A binder for this site on the pilus assembly protein PilZ from Cellvibrionales faces a mixed chemical problem. Strands offer hydrophobic side chains and backbone hydrogen-bonding groups, while nearby loops carry arginines, lysines and polar residues. Covering the first kind of surface must be balanced against the cost of stripping water from the second.

Target sequence: MKNNGGGIRSGILNLSLQSVEELYSCYMPFLKNSGLFIPTRKQFSLGDDVFVLLELLEETDKIPLTGKIVWISPVGSSGHRRQGVGIEFPDETSEMLVSKIETHLAGLLSSDRPTYTL

Starting nanobody sequence: QVQLVESGGGLVQTGDSLRLSCAASGRNSRPLIMGWFRQAPGKERELVAAIGYAGGETYYADFAKGRFTISRDNAKNMLYLRMSSLKPEDTAVYYCAAHNYVDITPKAEDYDYWGQGTQVTVSS

Predicted complex (target, then binder):
């Protein structure tokens, strides 16, 4: 398929989280290093490494990170779940990413509101 | 929940330029991926170009590369397609489309929101 090779960048997922509510819905604090859910139709296997370019809210700097696939939500997921994958943050950058995300989330971290995962 | 309304179509001559606009409105009026499709008579809808939320990731069909430019203005909730060096084979109905997954995709069935279309006719 000609268009599959033209202009689409392979191996990088661009995640833009435009609101605190969406950031909360994607955040996976229950993982060892914490992580993020990415709504995607692309197919992955558990254990895959992926490159993510993250945009948080109004921040102007994009945050590059490498994550490992530790969660897969298939097509046809119900409730608040969406099709996509969850990535776990790498050991060396986890503390910085967690600090930045949780600063944005503030009081929502104690919420019982459903997310896209748990 | 998202409404898309195209404008800017019309009749132009071979070699002309034209800018299409798409206004997004409603709840969640800033989809992650927006794109332009076109459909000529008797043909299937085909992706022309697509763009991510921040404008850094773009895709162009082969026929559009070097001639068309997609852009978006998230503050105004607008998507644009600037078309230059237009040819009669660019004659089609052009549709604005969008979805809320991170993937740029050429598959029309992956786009959840669609405009009504705007006609572009390029005469020789």
């Amino acid at each position: 398929m000609k268009n599959n090779g033209g202009g689409i960048r392979s191996g990088i997922l661009n995640l833009s989280l435009q609101s605190v509510e969406e950031l909360y819905s994607c955040y996976m604090p229950f993982l060892k290093n914490s992580g993020l859910f990415i709504p995607t139709r692309k197919q992955f296997s558990l254990g895959d490494d992926v490159f993510v370019l993250l945009e948080l809210l109004e921040e102007t700097d994009k945050i590059p990170l490498t994550g490992k696939i530790v969660w897969i939500s298939p097509v046809g997921s119900s409730g608040h779940r969406r099709q996509g994958v969850g990535i776990e943050f790498p050991d060396e950058t986890s503390e910085m990413l967690v600090s930045k995300i949780e600063t944005h989330l503030a009081g929502l971290l104690s919420s019982d509101r459903p997310t896209y995962t748990l | 929940q998202v409404q898309l309304v195209e404008s800017g179509g019309g009749l132009v001559q071979t070699g002309d330029s034209l800018r299409l606009s798409c206004a997004a409105s409603g709840r969640n009026s800033r989809p992650l991926i927006m794109g332009w499709f076109r459909q000529a008579p008797g043909k299937e809808r085909e992706l022309v170009a697509a763009i991510g939320y921040a404008g850094g990731e773009t895709y162009y069909a082969d026929f559009a590369k070097g001639r068309f430019t997609i852009s978006r203005d998230n503050a105004k909730n607008m998507l644009y397609l600037r078309m230059s060096s237009l040819k009669p084979e660019d004659t089609a109905v052009y549709y604005c489309a969008a979805h809320n997954y991170v993937d740029i995709t050429p598959k029309a069935e992956d786009y959840d929101y669609w405009g009504q279309g705007t006609q572009v006719t390029v005469s020789s």

All structures and binding effects here are computed, not measured in a laboratory. Residues are numbered sequentially along each chain, without an antibody numbering scheme. Each mutant is built from, and compared with, the best design so far, called the working design. Mutations are always in the binder.

## Mutant 1: positions 29 and 100

In p.Ser29Asn/p.Asn100Asp, the original CDR1 serine has no lasting target contact, while the CDR3 asparagine makes a backbone hydrogen bond to target Arg82. The mutant is predicted to be much the stronger binder, and becomes the working design.

Asp100 forms a salt bridge with Arg82, and Asn29 just grazes target Ser19 and Glu22. The binder also shifts: its Arg30 trades a hydrogen bond to target Gln18 for one to the Ser16 backbone and a salt bridge with Glu22, while its Leu32 and Tyr53 leave Ser16. The new charge pairs plausibly explain the gain, though neither mutation is tested alone.

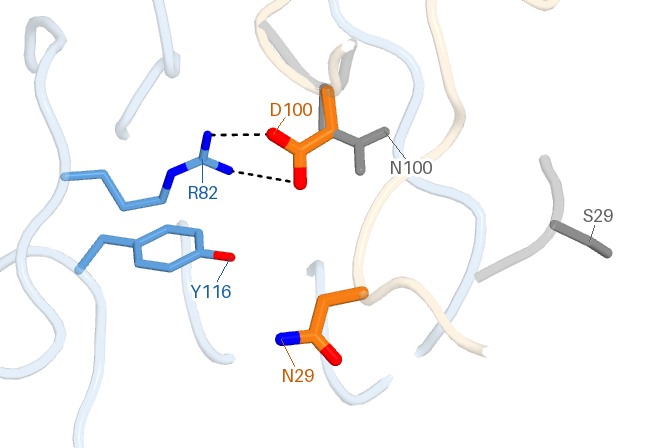
The p.Ser29Asn/p.Asn100Asp mutations with target Arg82 and Tyr116, showing old side chains in gray, new ones in orange and target residues in blue. Dashes in these pictures mark polar contacts in a single prediction; the text goes by what most predictions agree on, which may be fewer bonds.

## Mutant 2: positions 59 and 101

The pair p.Tyr59Glu/p.Tyr101Arg replaces two tyrosines. Tyr59 in CDR2 rests on target Gly6, Gly7 and Ile8, and Tyr101 in CDR3 lies against target Pro39, Thr40, Arg41, Arg82 and Gln83. The interface is likely far worse than the working design's.

No reliable binding pose emerges. Arginine at 101 would face two target arginines, so repulsion is a reasonable suspect, although Glu59 may contribute.

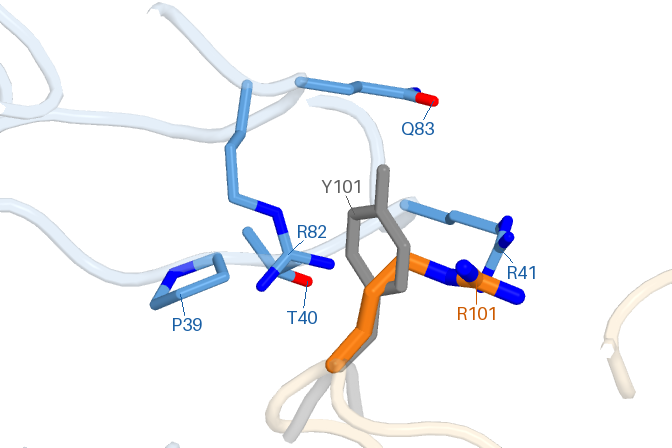
The p.Tyr101Arg mutation laid onto the earlier pose, with target Pro39, Thr40, Arg41, Arg82 and Gln83.

## Mutant 3: positions 59 and 110

With p.Tyr59Phe/p.Asp110Pro, the tyrosine beside target Gly6 to Ile8 loses its hydroxyl. Asp110 in CDR3 holds target Arg41 through packing, a salt bridge and a backbone hydrogen bond. Predicted binding is judged far worse.

The complex cannot be modelled with confidence. Proline removes the charge and constrains the backbone, making it the likelier culprit.

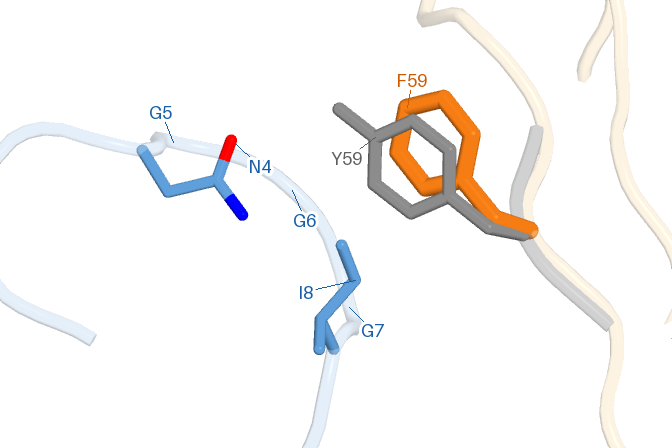
The p.Tyr59Phe mutation laid onto the earlier pose, with target Asn4 to Ile8.

## Mutant 4: positions 100 and 110

The mutations p.Asp100Gln/p.Asp110Gly replace the aspartates paired with target Arg82 and Arg41, respectively. The computed verdict is that they strongly destabilize binding.

No dependable pose remains. Neither replacement can form a salt bridge, and glycine may also loosen the loop.

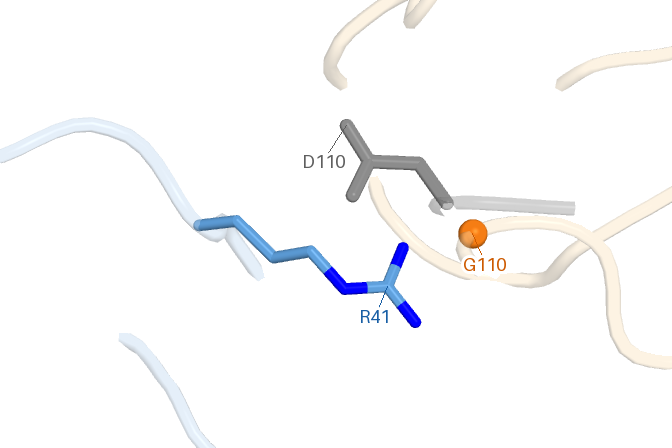
The p.Asp110Gly mutation with target Arg41.

## Mutant 5: positions 31 and 101

In p.Pro31Val/p.Tyr101Asn, the CDR1 proline sits against target Ser16 and Gln18, and the tyrosine covers the patch around target Pro39 and Arg41. The predicted outcome is a large loss of affinity.

The binder's placement becomes uncertain. Asparagine lacks the ring's broad face and valine lacks proline's rigidity, and either could matter.

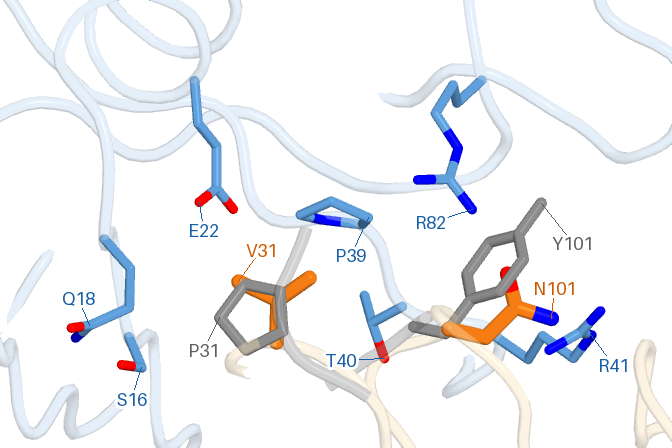
The p.Pro31Val/p.Tyr101Asn mutations laid onto the earlier pose, with target residues including Ser16, Gln18, Pro39 and Arg41.

## Mutant 6: positions 31 and 103

The pair p.Pro31Thr/p.Asp103Thr changes the proline touching target Ser16 and Gln18, along with a CDR3 aspartate that hydrogen-bonds to target Thr40 and the Arg41 backbone. This mutant is expected to be much the weaker binder.

It yields no trustworthy pose. Threonine may be a poor substitute for a carboxylate that accepts hydrogen bonds, but losing Pro31 could be equally responsible.

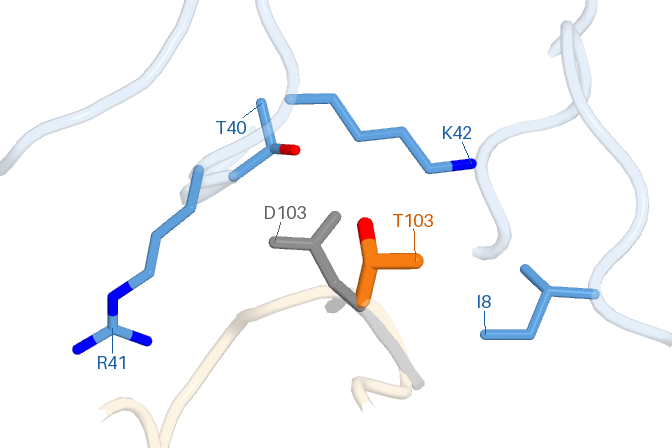
The p.Asp103Thr mutation laid onto the earlier pose, with target Ile8, Thr40, Arg41 and Lys42.

## Mutant 7: positions 54 and 101

With p.Ala54Phe/p.Tyr101Phe, a CDR2 alanine that only brushes target Glu55 grows a ring, and the tyrosine over the target's Pro39 patch sheds its hydroxyl. The interface is likely worse than the working design's.

Phe101 keeps all the tyrosine's partners. Phe54 presses against target Asn14, Glu55 and Lys62, and binder Val102 also reaches Asn14. More contact need not help: Phe54 may shield polar groups from water without replacing their hydrogen bonds.

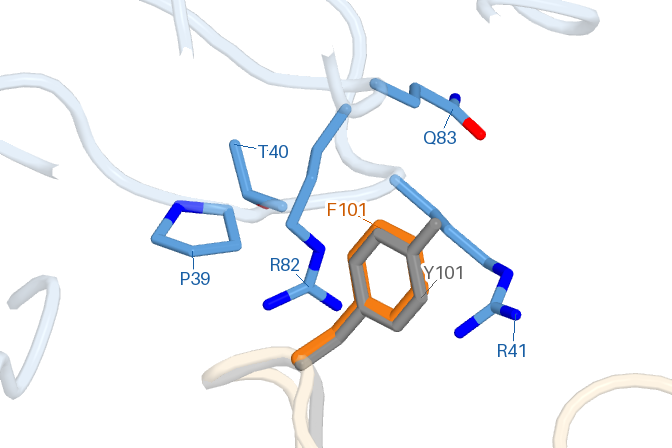
The p.Tyr101Phe mutation with target Pro39, Thr40, Arg41, Arg82 and Gln83.

## Mutant 8: positions 101 and 104

In p.Tyr101Phe/p.Ile104Val, the same tyrosine change accompanies the shortening of a CDR3 isoleucine that skims target Ile8. Predicted binding is judged better, and the working design takes on both mutations.

Phe101 covers target Pro39, Thr40, Arg41 and Gln83 but no longer Arg82, and Val104 has no persistent contact. These contacts do not explain the gain or identify its source. The result does suggest that Phe54 was the burden in mutant 7.

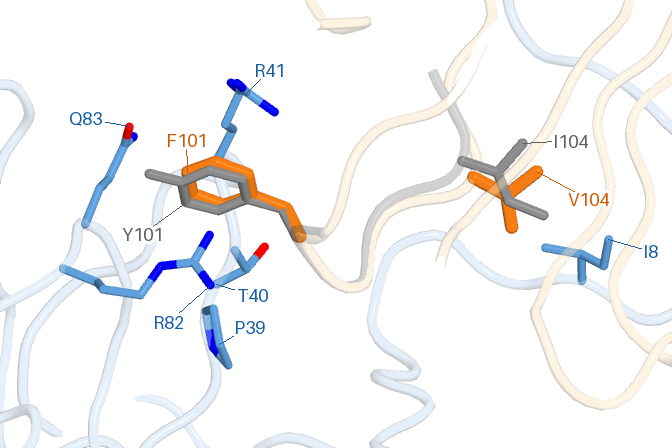
The p.Tyr101Phe/p.Ile104Val mutations with target Ile8, Pro39, Thr40, Arg41, Arg82 and Gln83.

## Mutant 9: positions 100 and 101

The mutations p.Asp100Tyr/p.Phe101Ile alter the partner of target Arg82 and the neighboring ring on the Pro39 patch. They are computed to be strongly destabilizing for binding.

No convincing pose is found. Tyrosine swaps a charge for bulk, and branched isoleucine may fit poorly where a flat ring lay.

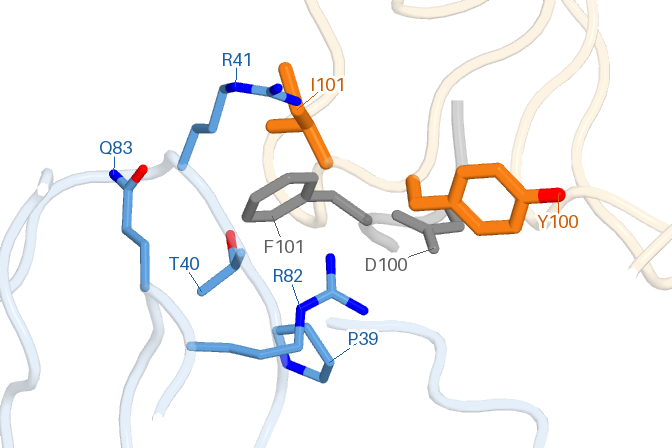
The p.Asp100Tyr/p.Phe101Ile mutations laid onto the earlier pose, with target Pro39, Thr40, Arg41, Arg82 and Gln83.

## Mutant 10: positions 30 and 53

In p.Arg30His/p.Tyr53Ser, the CDR1 arginine pairs with target Glu22 and hydrogen-bonds to the Ser16 backbone, while the CDR2 tyrosine leans on target Gln18. The prediction is a loss of affinity.

His30 instead contacts target Arg82 and hydrogen-bonds to Tyr116. Ser53 scarcely reaches target Ser16 and Gln18, and binder Pro31 exchanges Ser16 for Glu22. The new contacts apparently fail to repay a lost salt bridge and ring.

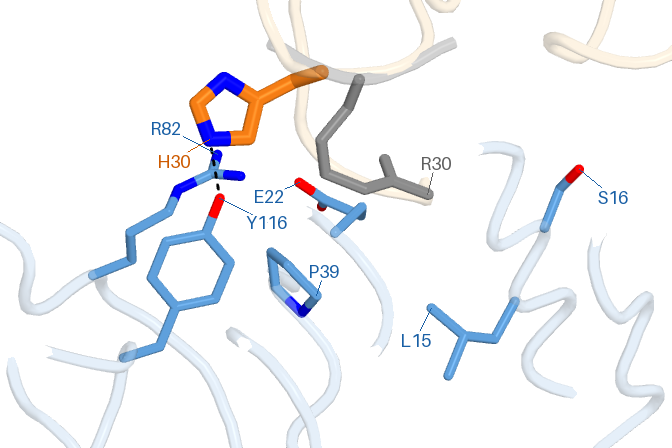
The p.Arg30His mutation with target residues including Ser16, Glu22, Arg82 and Tyr116.

## Mutant 11: positions 101 and 102

The pair p.Phe101Ser/p.Val102Lys replaces the ring over target Pro39 and the adjacent CDR3 valine, which nestles against target Leu15, Ile38, Pro39 and Thr40 and makes a backbone-to-backbone hydrogen bond with Pro39. The mutant is modelled as a far weaker binder.

Its pose is unresolved. Serine probably covers too little surface, and lysine would bring a charge into a largely hydrophobic spot.

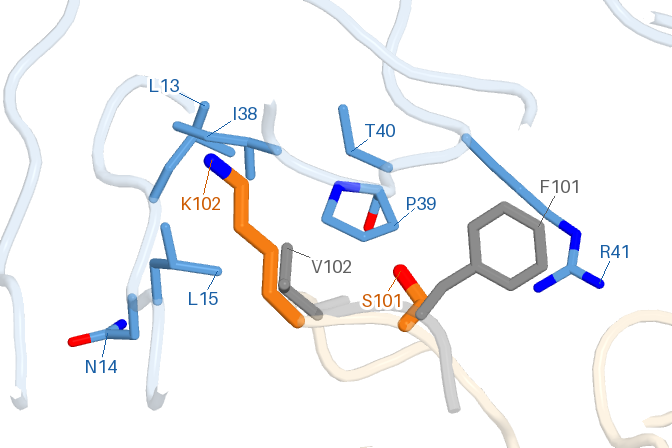
The p.Phe101Ser/p.Val102Lys mutations laid onto the earlier pose, with target residues including Leu15, Ile38, Pro39 and Thr40.

## Mutant 12: positions 101 and 110

With p.Phe101Tyr/p.Asp110Ala, the ring on the target's Pro39 patch regains its hydroxyl, and the aspartate gripping target Arg41 is trimmed. The interface is likely worse than the working design's.

Tyr101 touches target Arg82 again. Ala110 keeps the backbone hydrogen bond to Arg41 but loses the salt bridge and packing. A pose therefore survives without this charge, although its removal plausibly contributes to the decline.

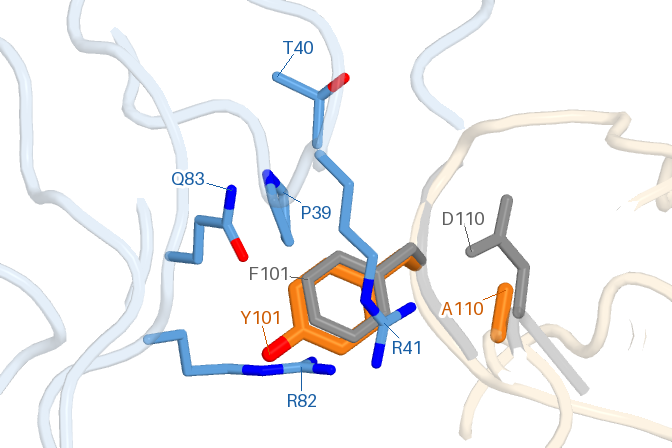
The p.Phe101Tyr/p.Asp110Ala mutations with target Pro39, Thr40, Arg41, Arg82 and Gln83.

## Mutant 13: positions 59 and 101

In p.Tyr59Ser/p.Phe101Lys, the tyrosine has no stable target contact in the current working design, while the phenylalanine lies against target Pro39 to Arg41 and Gln83. Computed binding is judged far worse.

There is no credible pose. As with mutant 2, a positive charge near the target's arginines is a suspect, but position 59 changes in both.

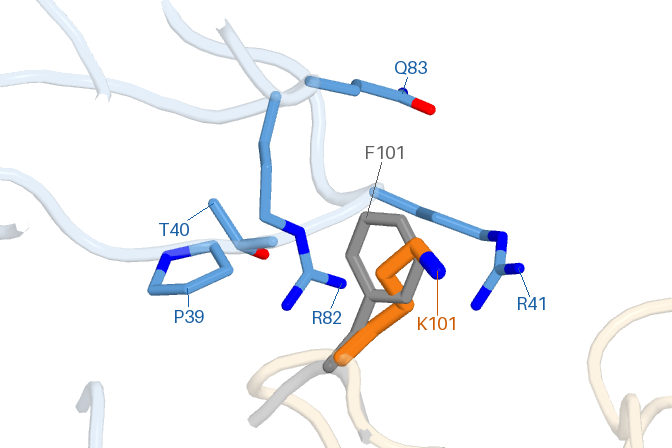
The p.Phe101Lys mutation laid onto the earlier pose, with target Pro39, Thr40, Arg41, Arg82 and Gln83.

## Mutant 14: positions 59 and 101

The mutations p.Tyr59Phe/p.Phe101Met alter the same unengaged tyrosine and the same ring on the Pro39 patch. The predicted verdict is that they destabilize binding.

Phe59 stays clear of the target, and Met101 retains the ring's partners. Binder Arg30, however, abandons target Glu22 and the Ser16 backbone, hydrogen-bonding to Tyr116 and approaching the like-charged Arg82. That rearrangement may be costly, and flexible methionine may pack less firmly than a ring.

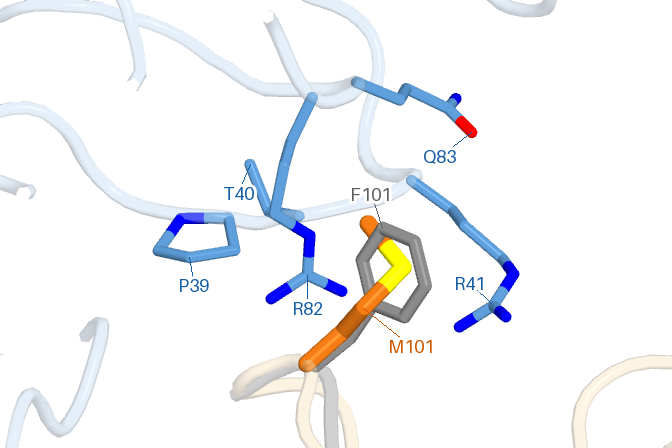
The p.Phe101Met mutation with target Pro39, Thr40, Arg41, Arg82 and Gln83.

## Mutant 15: positions 57 and 59

The pair p.Glu57Ser/p.Tyr59Gly shrinks a CDR2 glutamate that hydrogen-bonds to target Asn14, together with the unengaged tyrosine. A large loss of affinity is predicted.

The binder shifts. Ser57 makes a backbone hydrogen bond to target Glu55 instead, and Gly59 has no lasting contact. Binder Asp100 gains a backbone hydrogen bond to Arg82, but Arg30 loses its bond to target Ser16 and Val102 leaves target Thr40. Serine may be too short to reach Asn14, and glycine may unsettle CDR2.

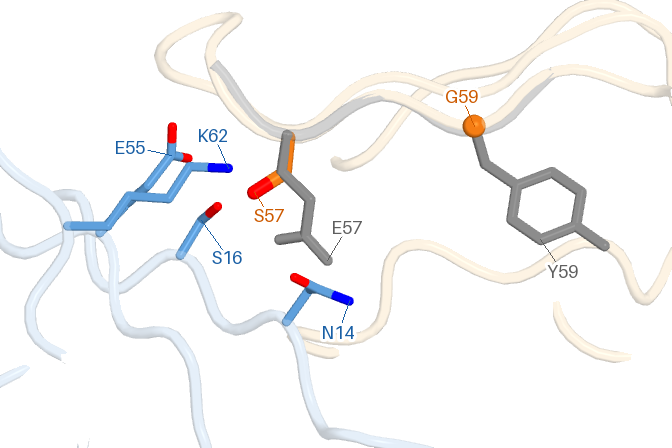
The p.Glu57Ser/p.Tyr59Gly mutations, with the old binder laid onto the new pose, beside target Asn14, Ser16, Glu55 and Lys62.

## What the predictions favor

The best design is mutant 8, carrying p.Ser29Asn/p.Asn100Asp/p.Tyr101Phe/p.Ile104Val. It is predicted to bind far better than the starting nanobody, with a confidently modelled interface.

Final sequence: QVQLVESGGGLVQTGDSLRLSCAASGRNNRPLIMGWFRQAPGKERELVAAIGYAGGETYYADFAKGRFTISRDNAKNMLYLRMSSLKPEDTAVYYCAAHDFVDVTPKAEDYDYWGQGTQVTVSS

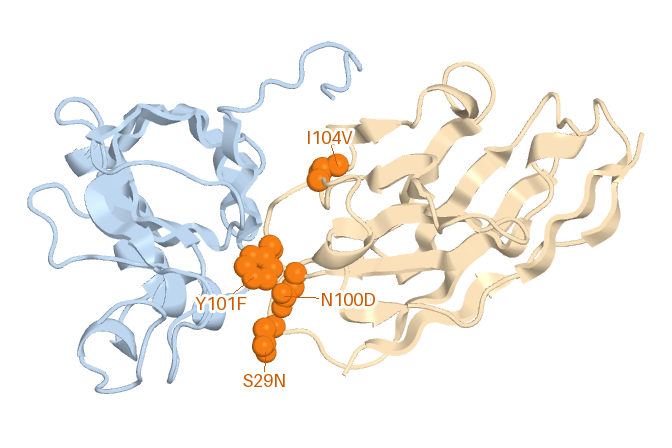
The whole final complex, with the target in pale blue, the binder in pale orange and side chains that differ from the start as orange spheres.

Because the mutations come in pairs, individual preferences remain inferences. The predictions favor a CDR3 with an aromatic ring at 101 over target Pro39 to Arg41, and a compact hydrophobic residue at 102 against target Leu15 and Ile38. Acidic side chains surround this core: binder Asp100 pairs with target Arg82, Asp110 and Asp112 pair with Arg41, and Asp103 hydrogen-bonds to Thr40 and the Arg41 backbone.

Outside CDR3, they favor keeping binder Arg30 for target Glu22, Pro31 and Tyr53 against Gln18, and Glu57 within reach of Asn14. They argue against positive charge at 101 or 102, nonaromatic residues at 101, removal of the interface aspartates, and a bulky hydrophobic group at 54.